The binder covers a broad surface of ribosome-binding factor A from Chloroflexota. This surface runs from a helix near the target's N terminus, across the edge of a sheet and a neighboring loop, to a long C-terminal helix lined with hydrophobic side chains.

Target sequence: MSKRIERINFTIRKELGTLLSENINDPRFSMMTSITNVDTSPDLSNAKIYVSIFGDENERMSSMEALYSASNRLRILLSKKIKIRKIPKLNFFLDNDLNYSSEMNDLIDNVIYQDNNKSTFSD

Starting binder, an 85-residue minibinder with three helices: SFFFFGEYFLKLLARMERVAKRHPGLRQVVERILKFNSEFERRYRAAAESGDAERAEEVFQRYHEQIKRAFKEFRFLLKRERASQ

Here is the predicted structure of the unmutated complex.
Amino acid sequence: MSKRIERINFTIRKELGTLLSENINDPRFSMMTSITNVDTSPDLSNAKIYVSIFGDENERMSSMEALYSASNRLRILLSKKIKIRKIPKLNFFLDNDLNYSSEMNDLIDNVIYQDNNKSTFSD
Amino acid sequence: SFFFFGEYFLKLLARMERVAKRHPGLRQVVERILKFNSEFERRYRAAAESGDAERAEEVFQRYHEQIKRAFKEFRFLLKRERASQ
């Protein structure tokens, strides 16, 4: 059972990743999005799809809304690619990966500020 | 410009290029990112033209991991530049 669910998780991650890749130039998917984990229920009724989205908070939320809106269509497309007993309902969740957006921008601002102020400081 | 990348990513990359001008270690990371971007576009286009969706997914996942590592390194070097000054 758990090995079968692990294979299903892997297959969903792979095929769903392909589906997202095919829509990369859609404005709603313009963010760098990667599926980081899939957790399918044993009865195949639901799958938790964890995604990492590179962007600021607004862009991450906008991408999640796009995924929510597309979930039924993505499930239908997935059903055409995967031959399993039942195609689960897709529920999308953000993987908590904050290191890409807020911290990076703050660090850049700090170094730019220091660079701009070097000519005014005594060494 | 690459149609695969969102506005936020391109703006961030431009800011990374700007801060890297005065910091050689940061510049090396930016150059790797630009190379990853170029290789991704070439390999993804080739896979798409051949209709090989499985290959396209593999190319995309590899690119994502490359960018994640590069951005982690860039953040680390930014922290060191701030602390060293």
């Amino acid at each position: 059972m758990s090995k079968r669910i692990e294979r299903i998780n892997f297959t969903i991650r792979k095929e769903l990743g392909t589906l997202l890749s095919e829509n990369i130039n859609d404005p709603r998917f313009s963010m760098m999005t990667s599926i980081t984990n899939v957790d399918t229920s044993p009865d195949l009724s639901n799958a938790k799809i964890y995604v990492s989205i590179f962007g600021d908070e607004n862009e991450r939320m906008s991408s999640m809304e796009a995924l929510y809106s597309a979930s039924n269509r993505l499930r239908i497309l997935l059903s055409k690619k995967i031959k399993i007993r039942k195609i689960p309902k897709l529920n999308f969740f953000l993987d908590n990966d904050l290191n890409y957006s807020s911290e990076m921008n703050d660090l850049i601002d700090n170094v730019i500020y220091q660079d701009n102020n070097k000519s005014t400081f005594s060494d | 410009s690459f149609f695969f990348f969102g506005e936020y990513f391109l703006k961030l990359l431009a800011r990374m290029e700007r801060v890297a001008k005065r910091h050689p270690g940061l510049r090396q990371v930016v150059e790797r990112i630009l190379k990853f971007n170029s290789e991704f576009e070439r390999r993804y286009r080739a896979a798409a033209e051949s209709g090989d969706a499985e290959r396209a997914e593999e190319v995309f996942q590899r690119y994502h991991e490359q960018i994640k590592r590069a951005f982690k390194e860039f953040r680390f070097l930014l922290k060191r530049e701030r602390a060293s000054q």

At the start, binder helices 1 and 3 flank the target's long helix at M104, L107, I108 and V111. Helix 3 also reaches target K14, M32, S34 and F54. Nothing here is measured at the bench: the structures are predictions, and every effect is called from a calculation. Each step edits the parent, meaning the best design so far, and is compared with it. Edits always refer to binder residues.

## Step 1: R15Y, Q61V, K68R

In binder helix 1, R15 forms a salt bridge with target D109, hydrogen-bonds to N105 and rests on I108. In helix 3, Q61 hydrogen-bonds to target S34, and K68 grazes D97.

The combination is strongly disfavored by the calculation, and the parent stays. The variant cannot be placed reliably, so its contacts are unknown. Tyrosine cannot keep the salt bridge and valine cannot keep the side-chain hydrogen bond, which may explain the loss, though no edit is tested alone.

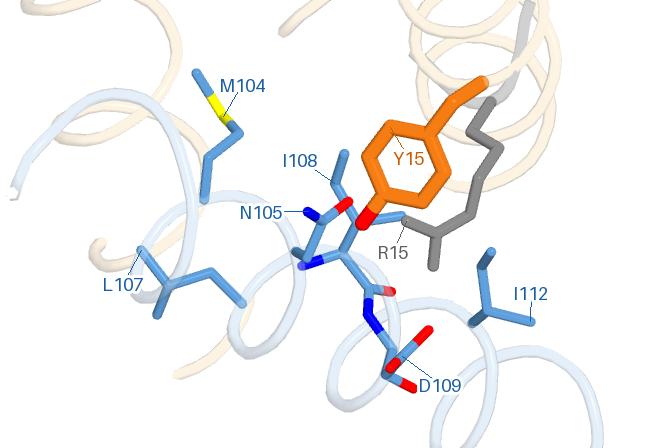
R15Y near target N105, I108 and D109, with the variant laid onto the parent's pose, the old side chain gray, the new one orange and target residues blue. In every panel, a dashed line is a polar contact in that particular model; some don't hold up in repeat predictions, and the text doesn't count them.

## Step 2: F60N

Binder F60, in helix 3, makes only marginal contact with target T33 in a strand.

Predicted binding is improved, and this design becomes the parent. N60 hydrogen-bonds to the backbone of target T33. An available backbone group probably suits a small amide better than a ring that finds little to lie against.

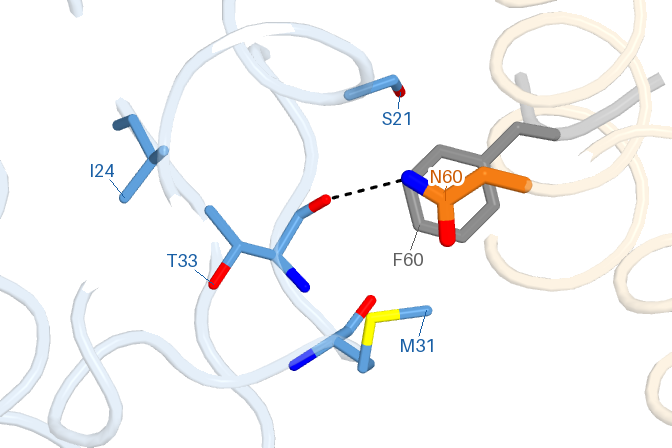
F60N with target S21, I24, M31 and T33.

## Step 3: E81T

Near the end of helix 3, binder E81 has no consistent partner on the target.

Computed binding stays about level, so the edit is dropped. T81 rests against target V111, while binder F9 loses contact with target M32. The new contact may be too small to matter, or may be offset by that loss.

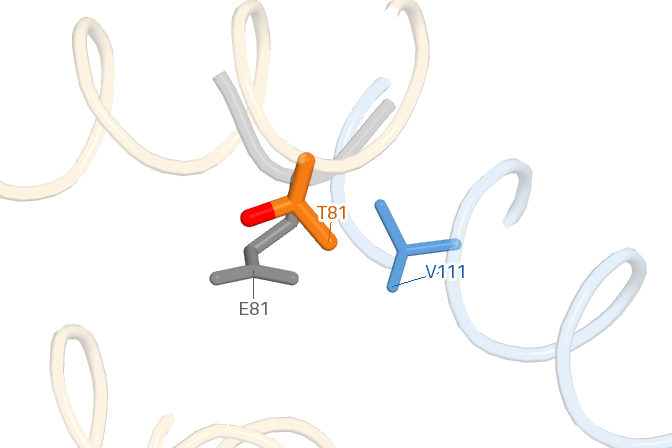
E81T beside target V111.

## Step 4: G6V, E7P, R22N

Binder G6, in the N-terminal loop, has no lasting target contact. In helix 1, E7 brushes target E59, and R22 lies against target D115 and hydrogen-bonds to its backbone.

Predicted binding is essentially unchanged, and the parent is retained. V6 meets target M32, and binder F40 picks up target M31. P7 still only brushes E59, and N22 keeps just a trace of the D115 contact. Gains and losses may cancel, or each may be minor.

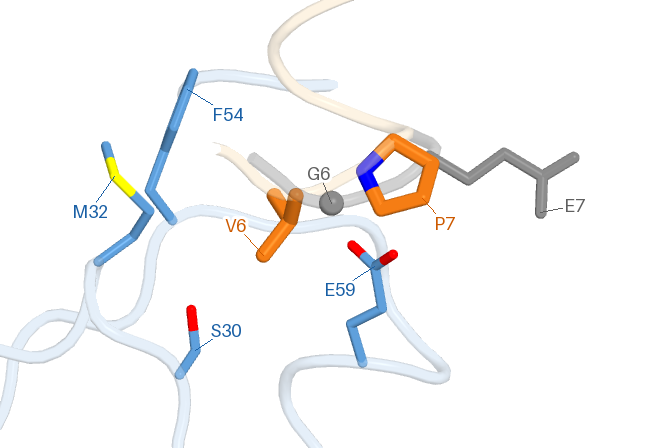
G6V and E7P near target M32, F54 and E59.

## Step 5: G6R, L12I, K79Y

Binder G6 is still without a partner, and L12 in helix 1 lightly touches target M104, N105 and I108. K79 in helix 3 pairs with target E103 and leans on L107.

These edits are predicted to impair binding and are discarded. No dependable pose emerges. Removing the E103 salt bridge is one possible cause, but a bulky charge at position 6 or a β-branched residue in helix 1 could also contribute.

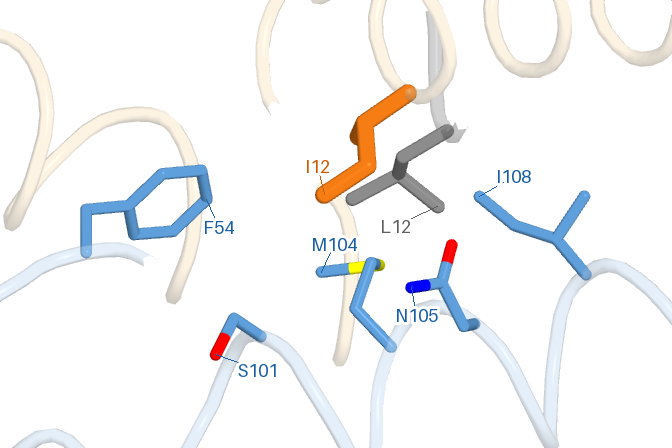
L12I near target M104, N105 and I108.

## Step 6: G6V, E57N

The glycine at binder position 6 is replaced again, this time along with E57 in helix 3, which lies over target G17 and T18 and hydrogen-bonds to S21.

Computed binding goes up, and both edits are carried forward. V6 contacts target E59. N57 stays over G17 and T18 but now hydrogen-bonds to the backbone of target K14. Elsewhere, binder F40 and N60 engage target M31 and binder Y44 reaches target I24, while binder Q61 loses its bond to S34. A shorter side chain may fit better where the target's glycine leaves its helix backbone exposed, although the credit cannot be divided between the edits.

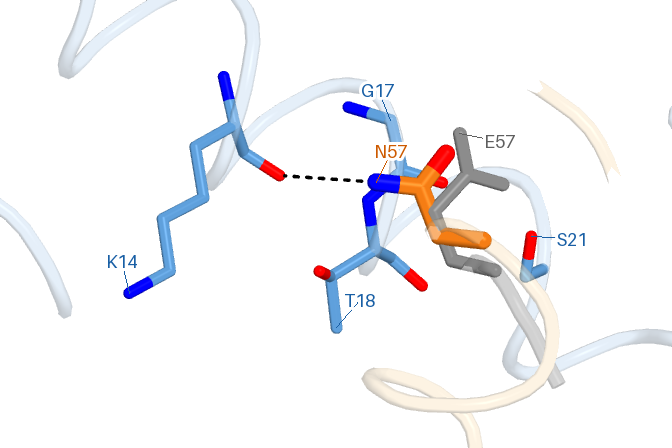
E57N with target K14, G17, T18 and S21.

## Step 7: A48R, K68H

Binder A48, in helix 2, scarcely reaches target I24. In the current parent, K68 rests on target D97 and L98 and forms a salt bridge with D97.

The pair is favored by the calculation and gives the new parent. R48 hydrogen-bonds to target S30 and the backbone of S21. H68 gives up the salt bridge, hydrogen-bonds to target S52 and nestles against S52, F54 and L98. Binder F4 and Y44 lose their contacts with target M31 and I24, respectively. Arginine's reach and histidine's polar ring both plausibly help, and either could account for the gain.

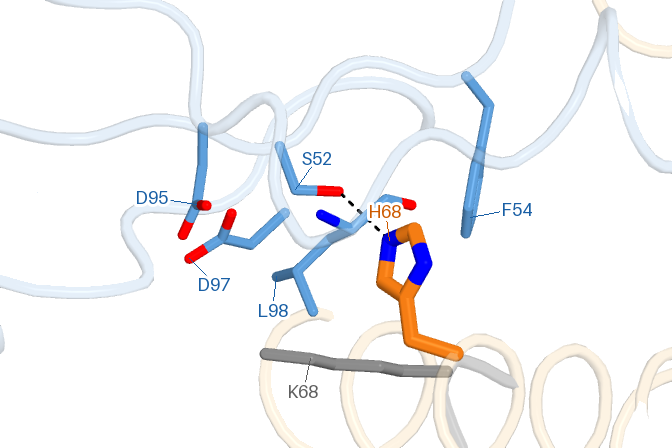
K68H among target S52, F54, D97 and L98.

## Step 8: N57Q, H68I, R82S

All three sites lie in binder helix 3. N57 bonds to the backbone of target K14 and covers G17 and T18, H68 sits at target S52, F54 and L98, and R82 touches target N110.

The result is a predicted loss, so the parent stands. Q57 keeps only G17, I68 keeps only L98, and binder H64 slips off target S52. S82 hydrogen-bonds to target N110 and, through its backbone, to Q114. Those new bonds apparently cannot make up for the contacts given up at positions 57 and 68.

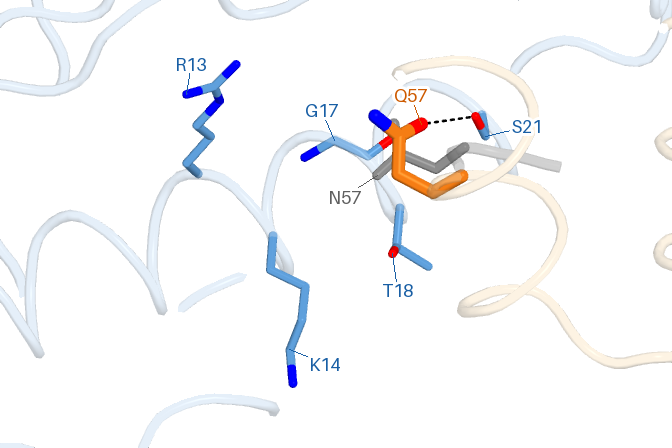
N57Q with target K14, G17, T18 and S21.

## Step 9: R82L

Binder R82, which touches target N110, is now edited alone.

Leucine is predicted to improve binding and is kept. It contacts both N110 and V111 on the target. Binder V19 and E81 also settle against V111, and the E81 backbone hydrogen-bonds to target Q114. A nonpolar side chain likely helps close a hydrophobic cluster around V111, where arginine had no salt bridge to give up.

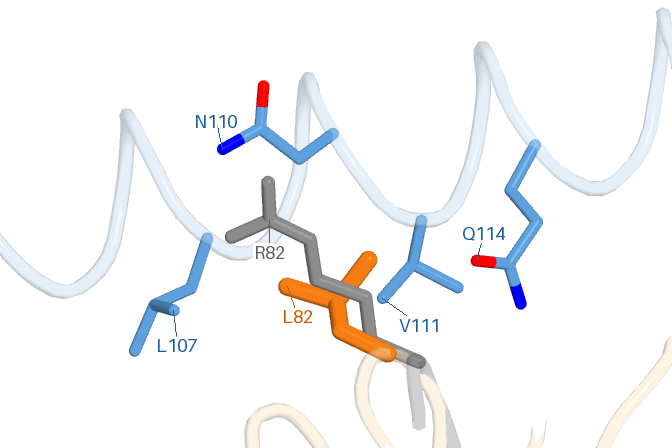
R82L beside target L107, N110, V111 and Q114.

## Step 10: Y8G, K21R, E81T

In binder helix 1, Y8 lies on target G55, D56 and S101 and hydrogen-bonds to S101, while K21 has no steady partner. Binder E81 now touches target V111, bonds through its backbone to Q114 and pairs with K118, but it also sits close to the like charge of D115.

The calculation gives a predicted gain, and all three edits pass into the parent. The backbones of binder G8 and E7 hydrogen-bond to target E59. Binder V6 and F9 gain contacts with target E59 and F54, respectively, while F5 loses M31. R21 remains unengaged, and T81 keeps V111 and Q114.

Removing the tyrosine may let the start of helix 1 approach the target's carboxylate. Threonine removes both a repulsion and a salt bridge. E81T alone made no difference in step 3, but that was in another parent, so its share here is unresolved.

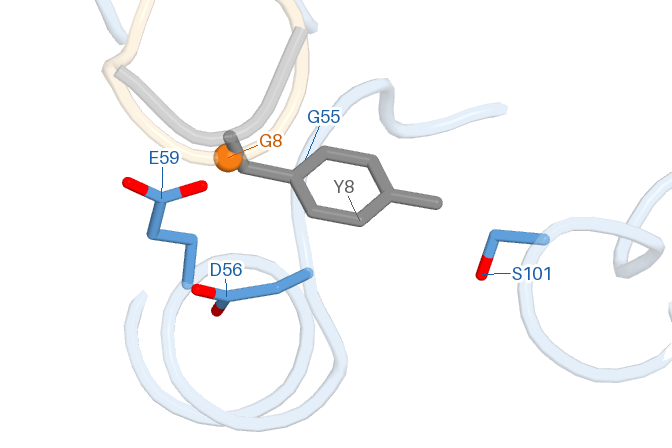
Y8G with target G55, D56, E59 and S101.

## Step 11: V6Q, R22N

Binder V6 touches target M32 and E59, and binder R22 rests on target D115.

The calculation barely distinguishes this variant from the parent, which stays. Q6 keeps both of valine's partners, N22 largely lets go of D115, and the backbone of binder N57 gains a bond to target S21. As in step 4, the arginine at position 22 looks dispensable.

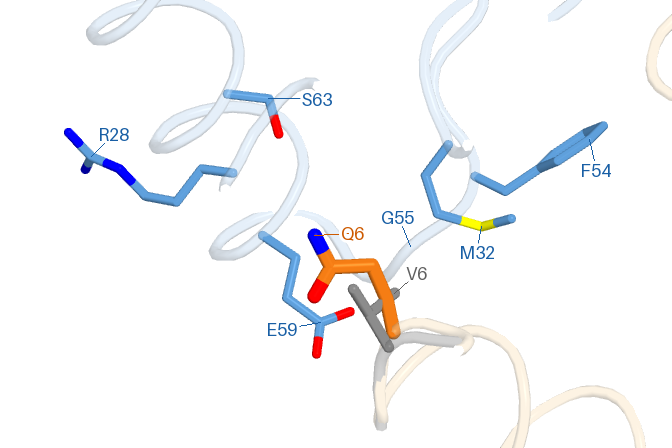
V6Q near target M32, F54 and E59.

## Step 12: G8R, F71E

Binder G8 bonds through its backbone to target E59. F71, in helix 3, sits against target Y100 and M104.

Computed binding goes down, and neither edit is kept. R8 loses the E59 bond and only skims target F54, while binder V6 comes away from M32 and E59. Binder F4 shifts from target M31 to R28, and E71 retains M104 but not Y100. A large side chain at position 8 may displace the N-terminal segment, and a carboxylate probably suits the hydrophobic site at position 71 poorly.

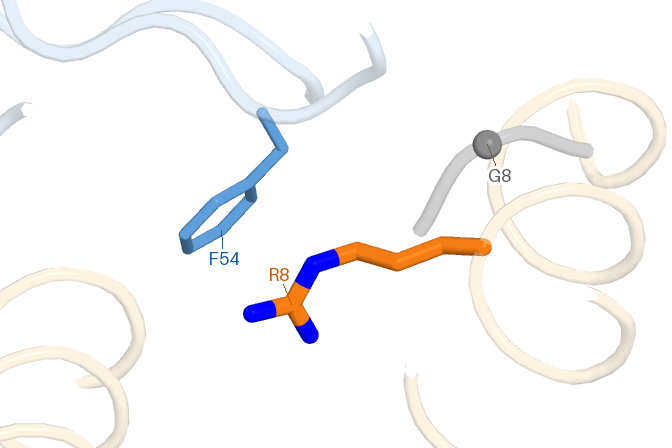
G8R near target F54, with the parent laid onto the variant's pose.

## Step 13: F3L

Binder F3, in the N-terminal loop, makes no regular contact with the target.

Predicted binding is unchanged, and the edit is set aside. L3 finds no partner either, consistent with a position outside the interface.

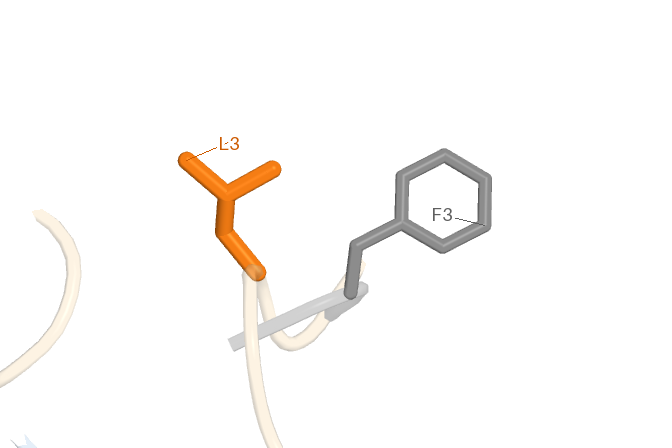
F3L, with the parent laid onto the variant's pose and no target residue close enough to draw.

## Step 14: F4I

Next along the loop, binder F4 lies against target M31.

The edit is neutral in the calculation, so F4 remains. I4 preserves the M31 contact, suggesting that this site does not need an aromatic ring.

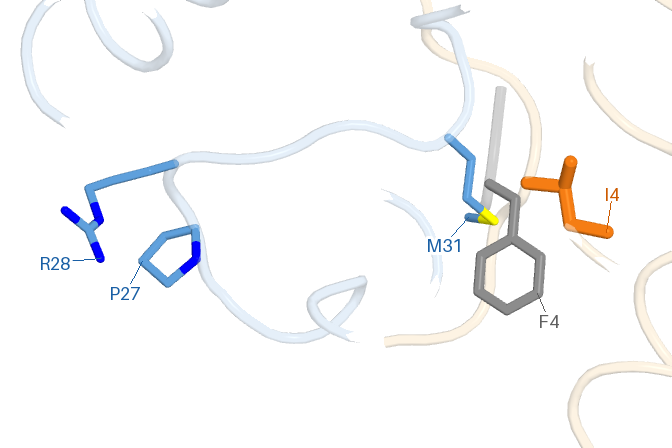
F4I with target P27, R28 and M31.

## Step 15: E65D

Binder E65, in helix 3, just reaches target R13.

Computed binding holds steady, and the parent is unaltered. The shorter D65 has no persistent target contact, so the glancing approach to R13 probably contributes little.

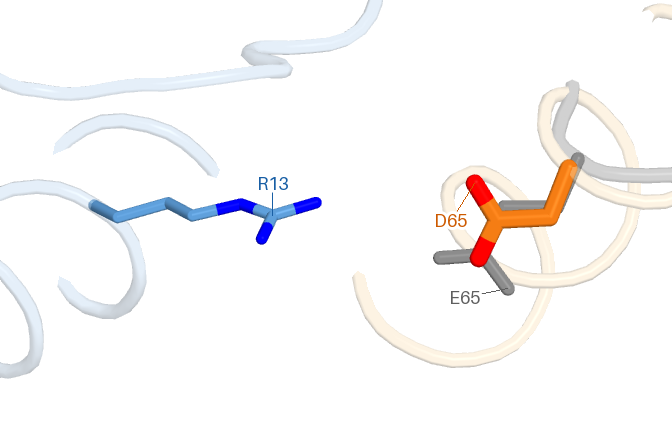
E65D near target R13.

## Step 16: F40L, H68L, F71M

Binder F40, in helix 2, contacts target M31. H68 now hydrogen-bonds to target S52 and Y100 and also lies against F54 and L98. F71 covers target Y100 and M104.

Predicted binding is reduced, and the parent is kept. L40 still meets M31. L68 holds F54 and L98 but loses S52 and Y100, M71 hardly reaches M104, and binder Y63 leaves target F54. Together with steps 8 and 12, this suggests that the rings at positions 68 and 71 matter, although neither is replaced alone.

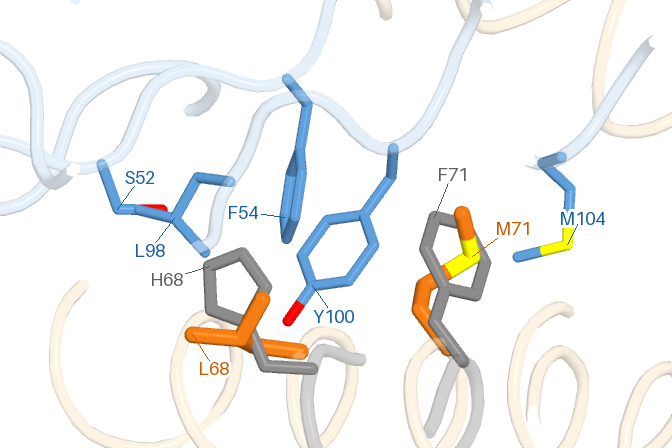
H68L and F71M with target S52, F54, L98, Y100 and M104.

## Step 17: V6S

Binder V6, between target M32 and E59, is edited on its own.

There is no appreciable change in predicted binding, and valine stays. S6 trades the packing contacts for a hydrogen bond to target E59, apparently an even exchange.

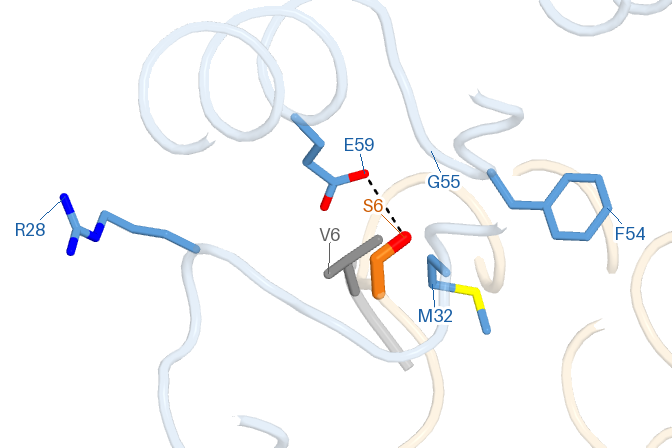
V6S near target M32, F54 and E59.

## The resulting design

The best design overall comes from step 10 and carries G6V, Y8G, K21R, A48R, E57N, F60N, K68H, E81T and R82L. Its predicted binding is far better than that of the starting binder, and its interface is modelled with confidence.

Final sequence: SFFFFVEGFLKLLARMERVARRHPGLRQVVERILKFNSEFERRYRAARESGDAERANEVNQRYHEQIHRAFKEFRFLLKRTLASQ

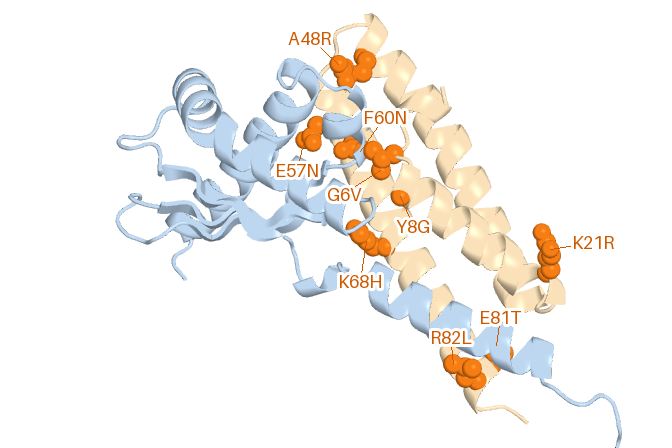
The whole final complex, with the target pale blue, the binder pale orange and side chains that differ from the start shown as orange spheres.

## What the predictions favor

Along the target's long helix, the predictions favor hydrophobic cover of M104, L107, I108 and V111, supplied by binder L12, V19, F71, F74, L78 and L82. Charged partners border this strip, with binder R15 at target D109 and binder R75 and K79 at target E103.

Elsewhere, compact polar residues are favored. Binder N60 bonds to the backbone of target T33, N57 fits over target G17 and T18, and H64 and H68 combine hydrogen bonds to target S52 with packing against F54. Binder R48 reaches the backbone of target S21, and glycine at binder position 8 appears to leave room for backbone bonds to target E59. Only F60N and R82L show predicted gains as single edits, so the other preferences are less certain.

The changes to avoid, all inferred from combined edits, are removing the charges at binder positions 15 and 79, putting aliphatic residues at 68, giving up the ring at 71, lengthening 57 and restoring bulk at 8. Positions 3, 4, 22 and 65 tolerate the substitutions tried, and position 6 accepts valine, glutamine or serine with little computed difference.